Designing a nanobody against an anti-sigma factor antagonist

The target was an anti-sigma factor antagonist from Geobacteraceae.

Target sequence: MKIETLTERGALVVVVTGRLDAVTAPAYVERLREELAGGARRLVMDCSGLEYVSSAGLRAILLVSKDLTRIGGTEVYCGLQQQAMEIFKMSGFASIIQIHDTRDAALQSLSQAPPDFSQKQETG

Starting nanobody, numbered sequentially along its chain: QVQLQESGGGLVQPGGSLRLSCAASGTIVSDSLMGWYRQAPGKERELVASIFDFGGIYYAESVEGRFTISRDNVKNTLYLQMNSLKPEDTAMYYCRDILDDSWGQGTQVTVSS

Structure prediction before any mutation:
């Protein structure tokens, strides 16, 4: 698994390539936590090279989503391949996040009002 | 070892309400991706609602606005409040710790006049 980052239009673009599974999940969490500690708050998760996500991989994704939510950040996803989309759908995650076909569409969505609108957050 | 036990099902008239409970042990509900599934006779099991440890909530379109998923961290219990019940909601309802792939035994909900 490889993670590359660049800054574009005020967002951190995170390019994930390869497999996200029990072996690679710790490195994913560590790298994303470093970026959040460095101040990243608006993330585009470019998954166009993400070929496989296991249950452990999704757990890692959700852990970072929890961290980002806690600090008031936002994330959008793009380029999900079929296998990764299936695991996102099976958990309900696909229905509570923004997913775009391309990086450009994802970046455009972050320059607008927050997405609504078809999900509820737990009110505690 | 995760163990989940559902309760609160029963027979109710259309328009009525039920509250399902899922008592959990071997997992912490507030730290887990928890969900309610249902299976009507002759159909596949479908996700009805899920709640993420970070607070995000998913509802199937067929139940949105009528059902509410919640949890009680002190009792380590997952809930599904079902309002405005319809005959189409008749199914066996299951609690699941989704990423652990652990299921309860289910509780029957029957909506009939």
């Amino acid at each position: 698994m490889k993670i590359e980052t660049l800054t574009e239009r005020g967002a951190l673009v995170v390019v994930v390539t390869g497999r996200l599974d029990a072996v690679t999940a710790p490195a994913y969490v560590e790298r994303l936590r470093e970026e959040l500690a460095g101040g990243a708050r608006r993330l585009v998760m470019d998954c166009s090279g993400l070929e496989y996500v296991s249950s452990a991989g999704l757990r890692a994704i959700l852990l970072v989503s929890k961290d980002l939510t806690r600090i008031g950040g936002t994330e959008v996803y793009c380029g999900l391949q079929q296998q990764a989309m299936e695991i996102f759908k099976m958990s309900g995650f696909a229905s509570i996040i923004q997913i775009h076909d391309t990086r450009d569409a994802a970046l455009q969505s972050l320059s607008q009002a927050p997405p609504d609108f078809s999900q509820k957050q737990e009110t505690g | 070892q995760v163990q989940l036990q559902e309760s609160g099902g029963g027979l109710v008239q259309p328009g009525g309400s039920l509250r399902l409970s899922c008592a959990a042990s071997g997992t912490i509900v507030s730290d887990s991706l928890m969900g309610w599934y249902r299976q009507a006779p002759g159909k596949e099991r479908e996700l009805v609602a899920s709640i993420f440890d970070f607070g995000g909530i998913y509802y199937a379109e067929s139940v949105e606005g009528r059902f509410t998923i919640s949890r009680d961290n002190v009792k380590n219990t997952l809930y599904l409040q079902m309002n405005s019940l319809k005959p189409e909601d008749t199914a066996m309802y299951y609690c699941r710790d989704i990423l652990d792939d652990s299921w309860g035994q289910g509780t029957q909900v029957t909506v009939s006049s």

All structures and binding effects described here came from computation, and none was measured.

The first mutant carried I51→D in the binder's CDR2 and was predicted to improve binding. I51 had rested against the target's E122, whereas the aspartate had no lasting partner. The new contacts lay elsewhere: binder Y37 hydrogen-bonded to the backbone of target M90, and binder F52 and I98 met target S91, although binder F54 left target I96. Any benefit was probably indirect. This mutant became the parent sequence, the best design so far and the basis for further swaps.

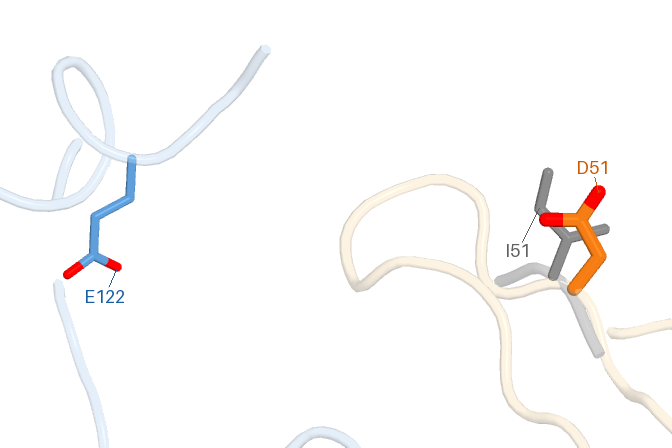
I51→D near target E122, with the old side chain in gray, the new one in orange and target residues in blue. The close-ups each come from a single predicted structure, whose polar contacts are dashed; some don't hold up in repeat predictions, and the text doesn't count them.

The triple mutant S50→K/F52→M/D101→R was predicted to impair binding severely. In the parent's CDR2, S50 had hydrogen-bonded to the backbone of target S91, and F52 had lain against target L62, S91, G92, F93 and I96. D101 in CDR3 had only grazed target S55. The mutant could not be placed reliably on the target. A long, charged lysine may have suited the backbone contact poorly, but no single swap could be blamed.

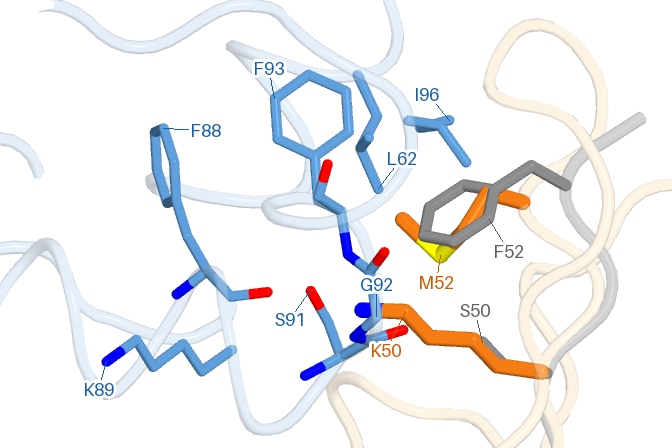
S50→K/F52→M overlaid on the parent's pose, near target L62, S91, G92, F93 and I96.

With L99→F in CDR3, predicted binding was essentially unchanged. Leucine and phenylalanine both lay against the target's R59 and L62, so the larger ring found no additional partner in this pose. The parent kept its leucine.

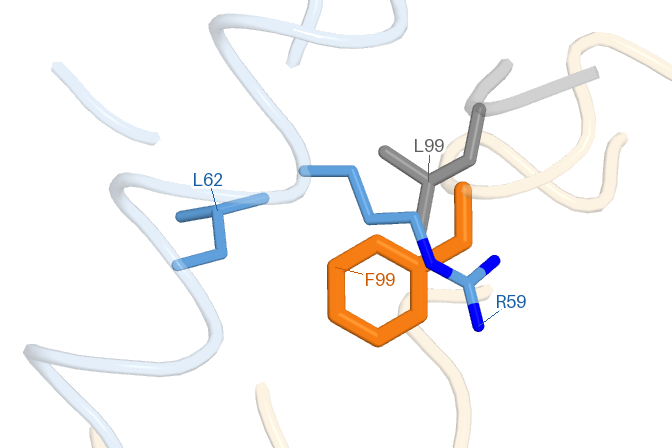
L99→F beside target R59 and L62.

F54→L in CDR2 was predicted to impair binding. The phenylalanine had contacted target L62, S65, K66 and F93, and the mutant's position on the target was uncertain. Leucine is also hydrophobic, but it may have covered too little of that surface in this arrangement of the loop. The swap was dropped.

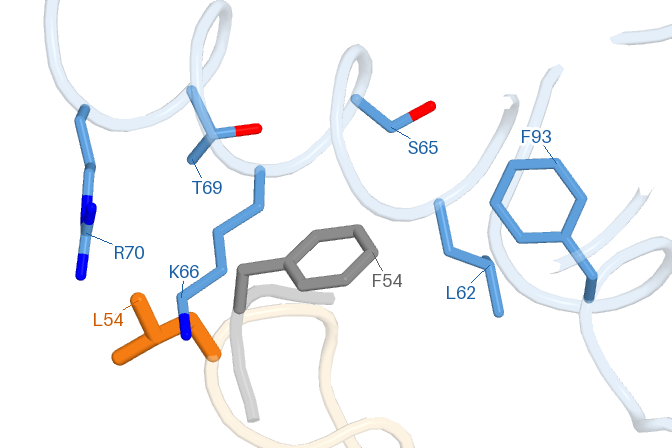
F54→L overlaid on the parent's pose, near target L62, S65, K66 and F93.

A large predicted impairment followed Y58→L/I98→V/L99→Q. Binder Y58, in CDR2, had covered target G92 and S95, while in CDR3, I98 had touched target S91 and L99 had touched target R59 and L62. No dependable complex emerged. Shrinking two side chains and making a third polar plausibly removed too much nonpolar contact, though their separate effects were unknown.

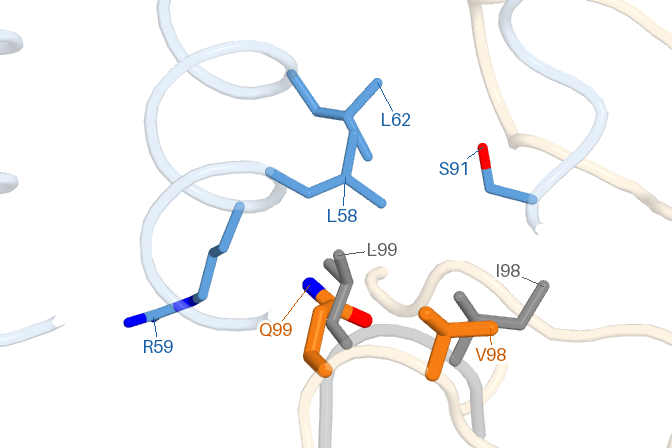
I98→V/L99→Q overlaid on the parent's pose, near target L58, R59, L62 and S91.

On its own, F52→N was predicted to impair binding greatly. It replaced the ring that had sat among target L62, F93 and I96 with a small polar amide, and the binding mode became uncertain. The parent's pose apparently depended on that hydrophobic contact, so F52 stayed.

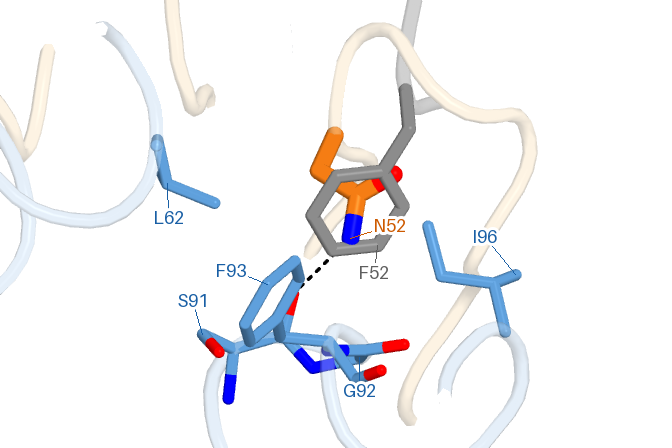
F52→N among target L62, S91, G92, F93 and I96.

The combination S50→T/F52→N/F54→L was predicted to improve binding greatly. The nanobody shifted on the target. Whereas S50 had hydrogen-bonded to the backbone of target S91, T50 bonded to that of M90 and leaned on S91. N52 gave up the ring's broad packing and took over the bond to the S91 backbone. L54 retained F54's contacts with target S65, K66 and F93, trading L62 for I96.

Elsewhere, binder Y58 moved from target S95 to M90, and the backbones of binder I57 and L99 bonded to target S95 and R59, respectively. Binder L33 left target L62, and binder Y37 lost its bond to target M90. Two of these swaps had been unfavorable alone, which suggested that the three worked together to support a different pose. This mutant became the parent sequence.

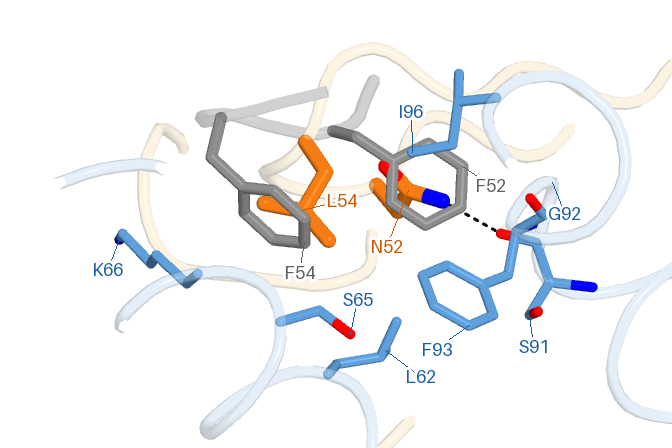
F52→N/F54→L with target L62, S65, K66, S91, G92, F93 and I96.

N52→G was predicted to impair binding sharply. Glycine has no side chain to supply the asparagine's hydrogen bond to the target S91 backbone, and it also loosens a loop. Either effect might have explained why the mutant had no well-defined placement. N52 was retained.

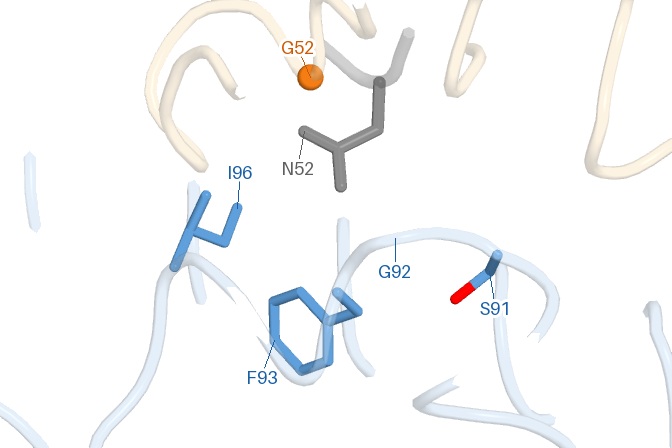
N52→G near target S91, G92, F93 and I96.

For G55→F in CDR2, the prediction was a severe impairment. The binder's glycine had only brushed target I96, and with a ring in its place the complex could not be modelled with confidence. The loop may have needed the small size or unusual backbone angles of glycine.

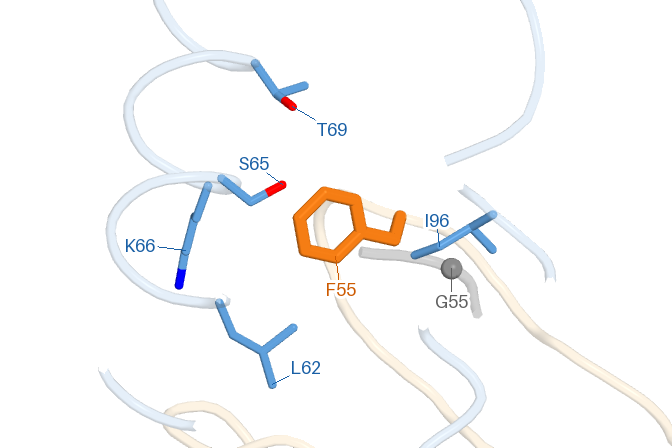
G55→F near target L62, S65, K66, T69 and I96.

G55→D, too, was predicted to impair binding heavily, and its docking was equally unclear. Aspartate is much smaller than phenylalanine and is charged, so the similar result pointed toward the loss of glycine itself.

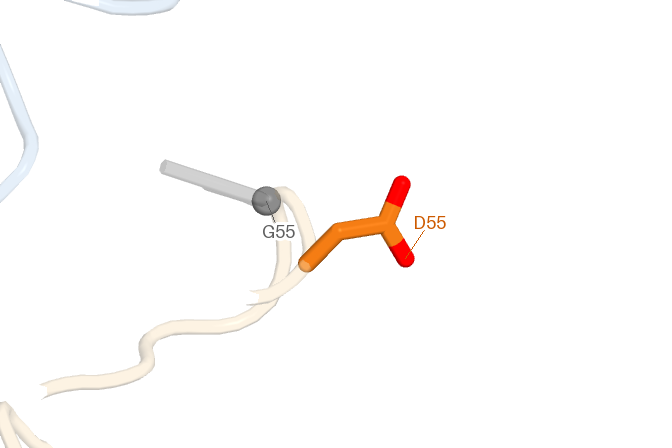
G55→D overlaid on the parent's pose, with no target residue close enough to be drawn.

Predicted binding was strongly impaired by L54→Y. The leucine had fitted against target S65, K66, F93 and I96, whereas the tyrosine mutant found no reliable fit. Phenylalanine had served here in the earlier pose, so the difficulty may have been the added hydroxyl or a lack of room after the shift.

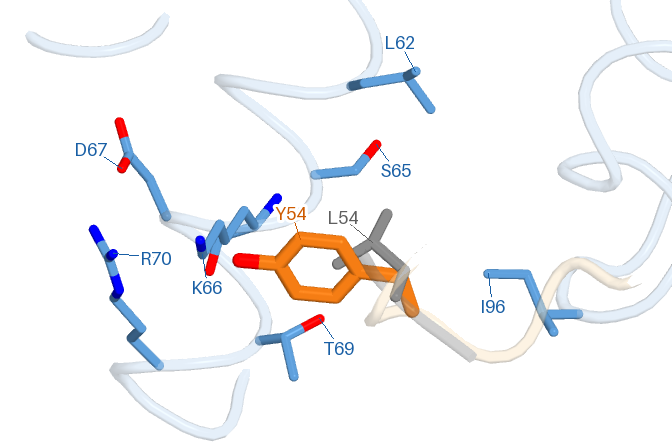
L54→Y overlaid on the parent's pose, near target L62, S65, K66 and I96.

The mutant G55→M was predicted to impair binding markedly. Even a flexible side chain, replacing the glycine at the edge of target I96, left the complex poorly defined. With aromatic, acidic and aliphatic replacements all disfavored, the glycine seemed to matter for loop shape more than for contact, and it stayed.

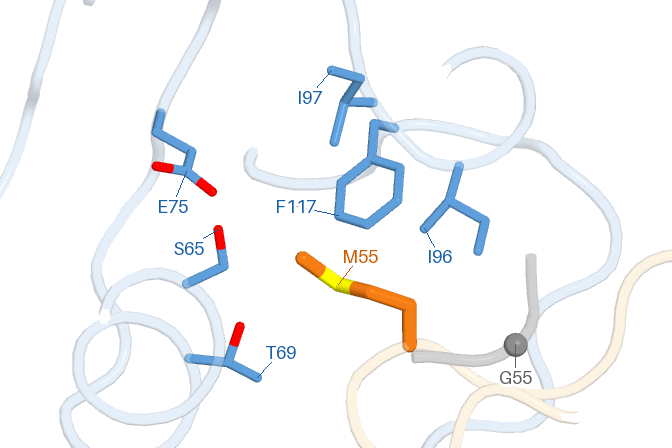
G55→M near target S65, T69, I96 and I97.

In CDR1, L33→F brought a large predicted impairment of binding. L33 had rested on target S91, the residue whose backbone was bonded to binder N52. The mutant had no trustworthy pose, perhaps because the ring crowded this closely fitted spot.

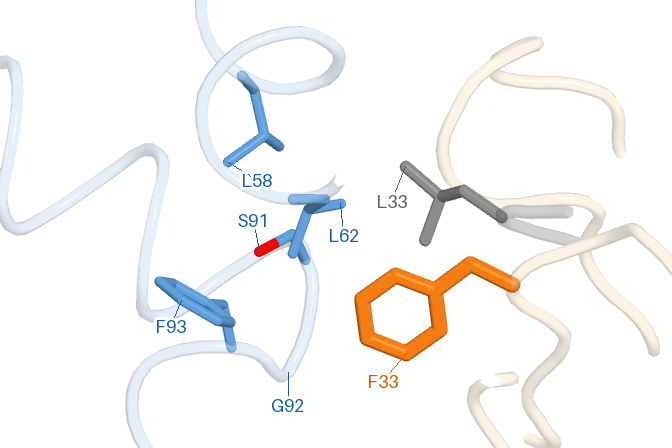
L33→F near target L58, L62, S91, G92 and F93.

L54→T was predicted to impair binding drastically. Threonine is shorter and more polar than the leucine that had reached target F93, I96 and K66, and the mutant's orientation was unresolved. Together with the tyrosine result, this suggested that the shifted pose favored a medium-sized, fully nonpolar side chain here. Both swaps were discarded.

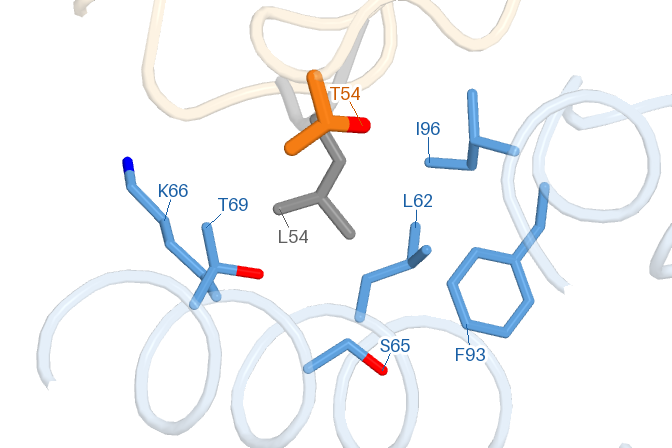
L54→T overlaid on the parent's pose, near target L62, S65, K66, F93 and I96.

V29→I/T50→S/N52→F was also predicted to impair binding greatly. Binder position 29, in CDR1, had no steady contact before or after. The pose moved again: S50 merely skimmed target S91 and G92, F52 returned to target L62, G92, F93 and I96, and the backbone bonds made by T50 and N52 disappeared. Binder L33 moved from target S91 to L62, binder L54 exchanged target F93 for R70, and binder D31 lost a salt bridge to target K66. The restored aromatic packing apparently could not offset these losses, although no swap was isolated. The parent was kept.

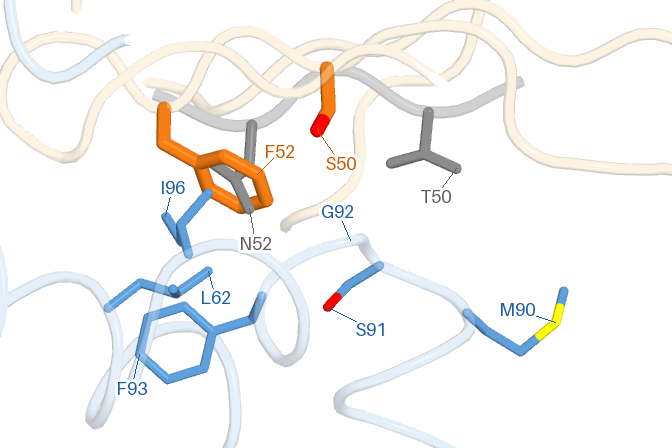
T50→S/N52→F with target L62, M90, S91, G92, F93 and I96.

Tried on the current parent, L99→F was predicted to improve binding. L99 had touched target S55 and R59, with a backbone hydrogen bond to R59. F99 instead spread across target L58, R59 and L62. Binder L54 also gained target L62, while binder I57 lost its bond to target S95. The swap had been neutral earlier, so the shifted pose probably brought more hydrophobic surface within the ring's reach. It was carried forward into a new parent sequence.

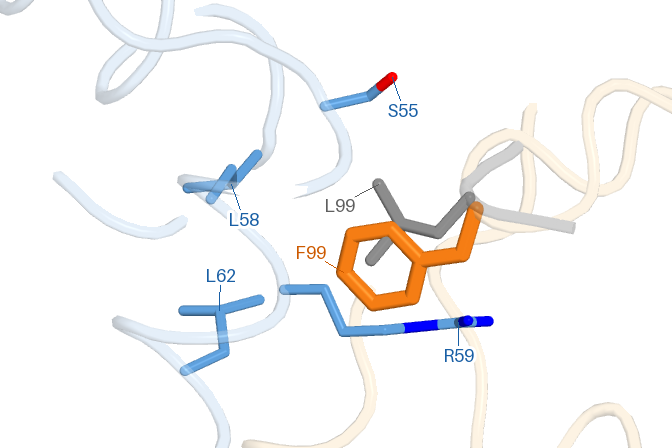
L99→F beside target S55, L58, R59 and L62.

D51→I, which restored the starting residue, was predicted to improve binding as well. Neither side chain made steady contact with the target. Binder N52 gained a contact with target L62, and binder D53 lost a salt bridge to target K66. These changes did not clearly explain the gain, and since the opposite swap had helped earlier, the preference seemed to depend on the surrounding sequence. The isoleucine was kept.

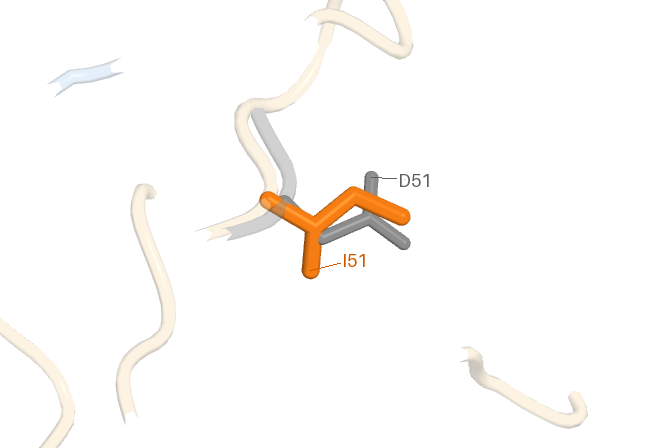
D51→I, with no target residue close enough to be drawn.

That mutant was the best design overall. It differed from the start by S50→T/F52→N/F54→L/L99→F, had a confidently modelled interface and was predicted to bind far better.

Final nanobody: QVQLQESGGGLVQPGGSLRLSCAASGTIVSDSLMGWYRQAPGKERELVATINDLGGIYYAESVEGRFTISRDNVKNTLYLQMNSLKPEDTAMYYCRDIFDDSWGQGTQVTVSS

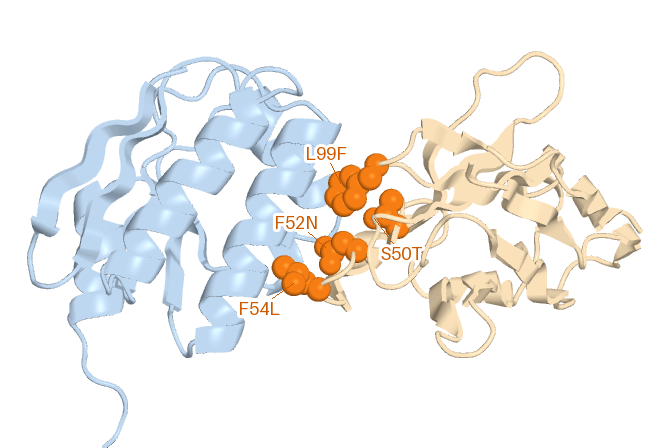
The final complex, with the target in pale blue, the binder in pale orange and side chains that differ from the start as orange spheres.

For this target, the predictions favored backbone hydrogen bonds surrounded by well-fitted hydrophobic packing. Small polar side chains at binder T50 and N52 bonded to the backbones of target M90 and S91. Binder L54 supplied a medium-sized nonpolar group for target L62, K66, F93 and I96, and binder F99 supplied a ring for target L58, R59 and L62. Binder L33 rested on target S91, framework residue L47 on target M90, and binder Y58 on target K89 and M90.

In this pose, the predictions argued against replacing binder G55, enlarging L33 to a ring, removing the N52 side chain, or putting tyrosine or threonine at position 54. They favored treating binder positions 50, 52 and 54 as a set, because asparagine and leucine that were unfavorable singly became favorable when introduced together with T50.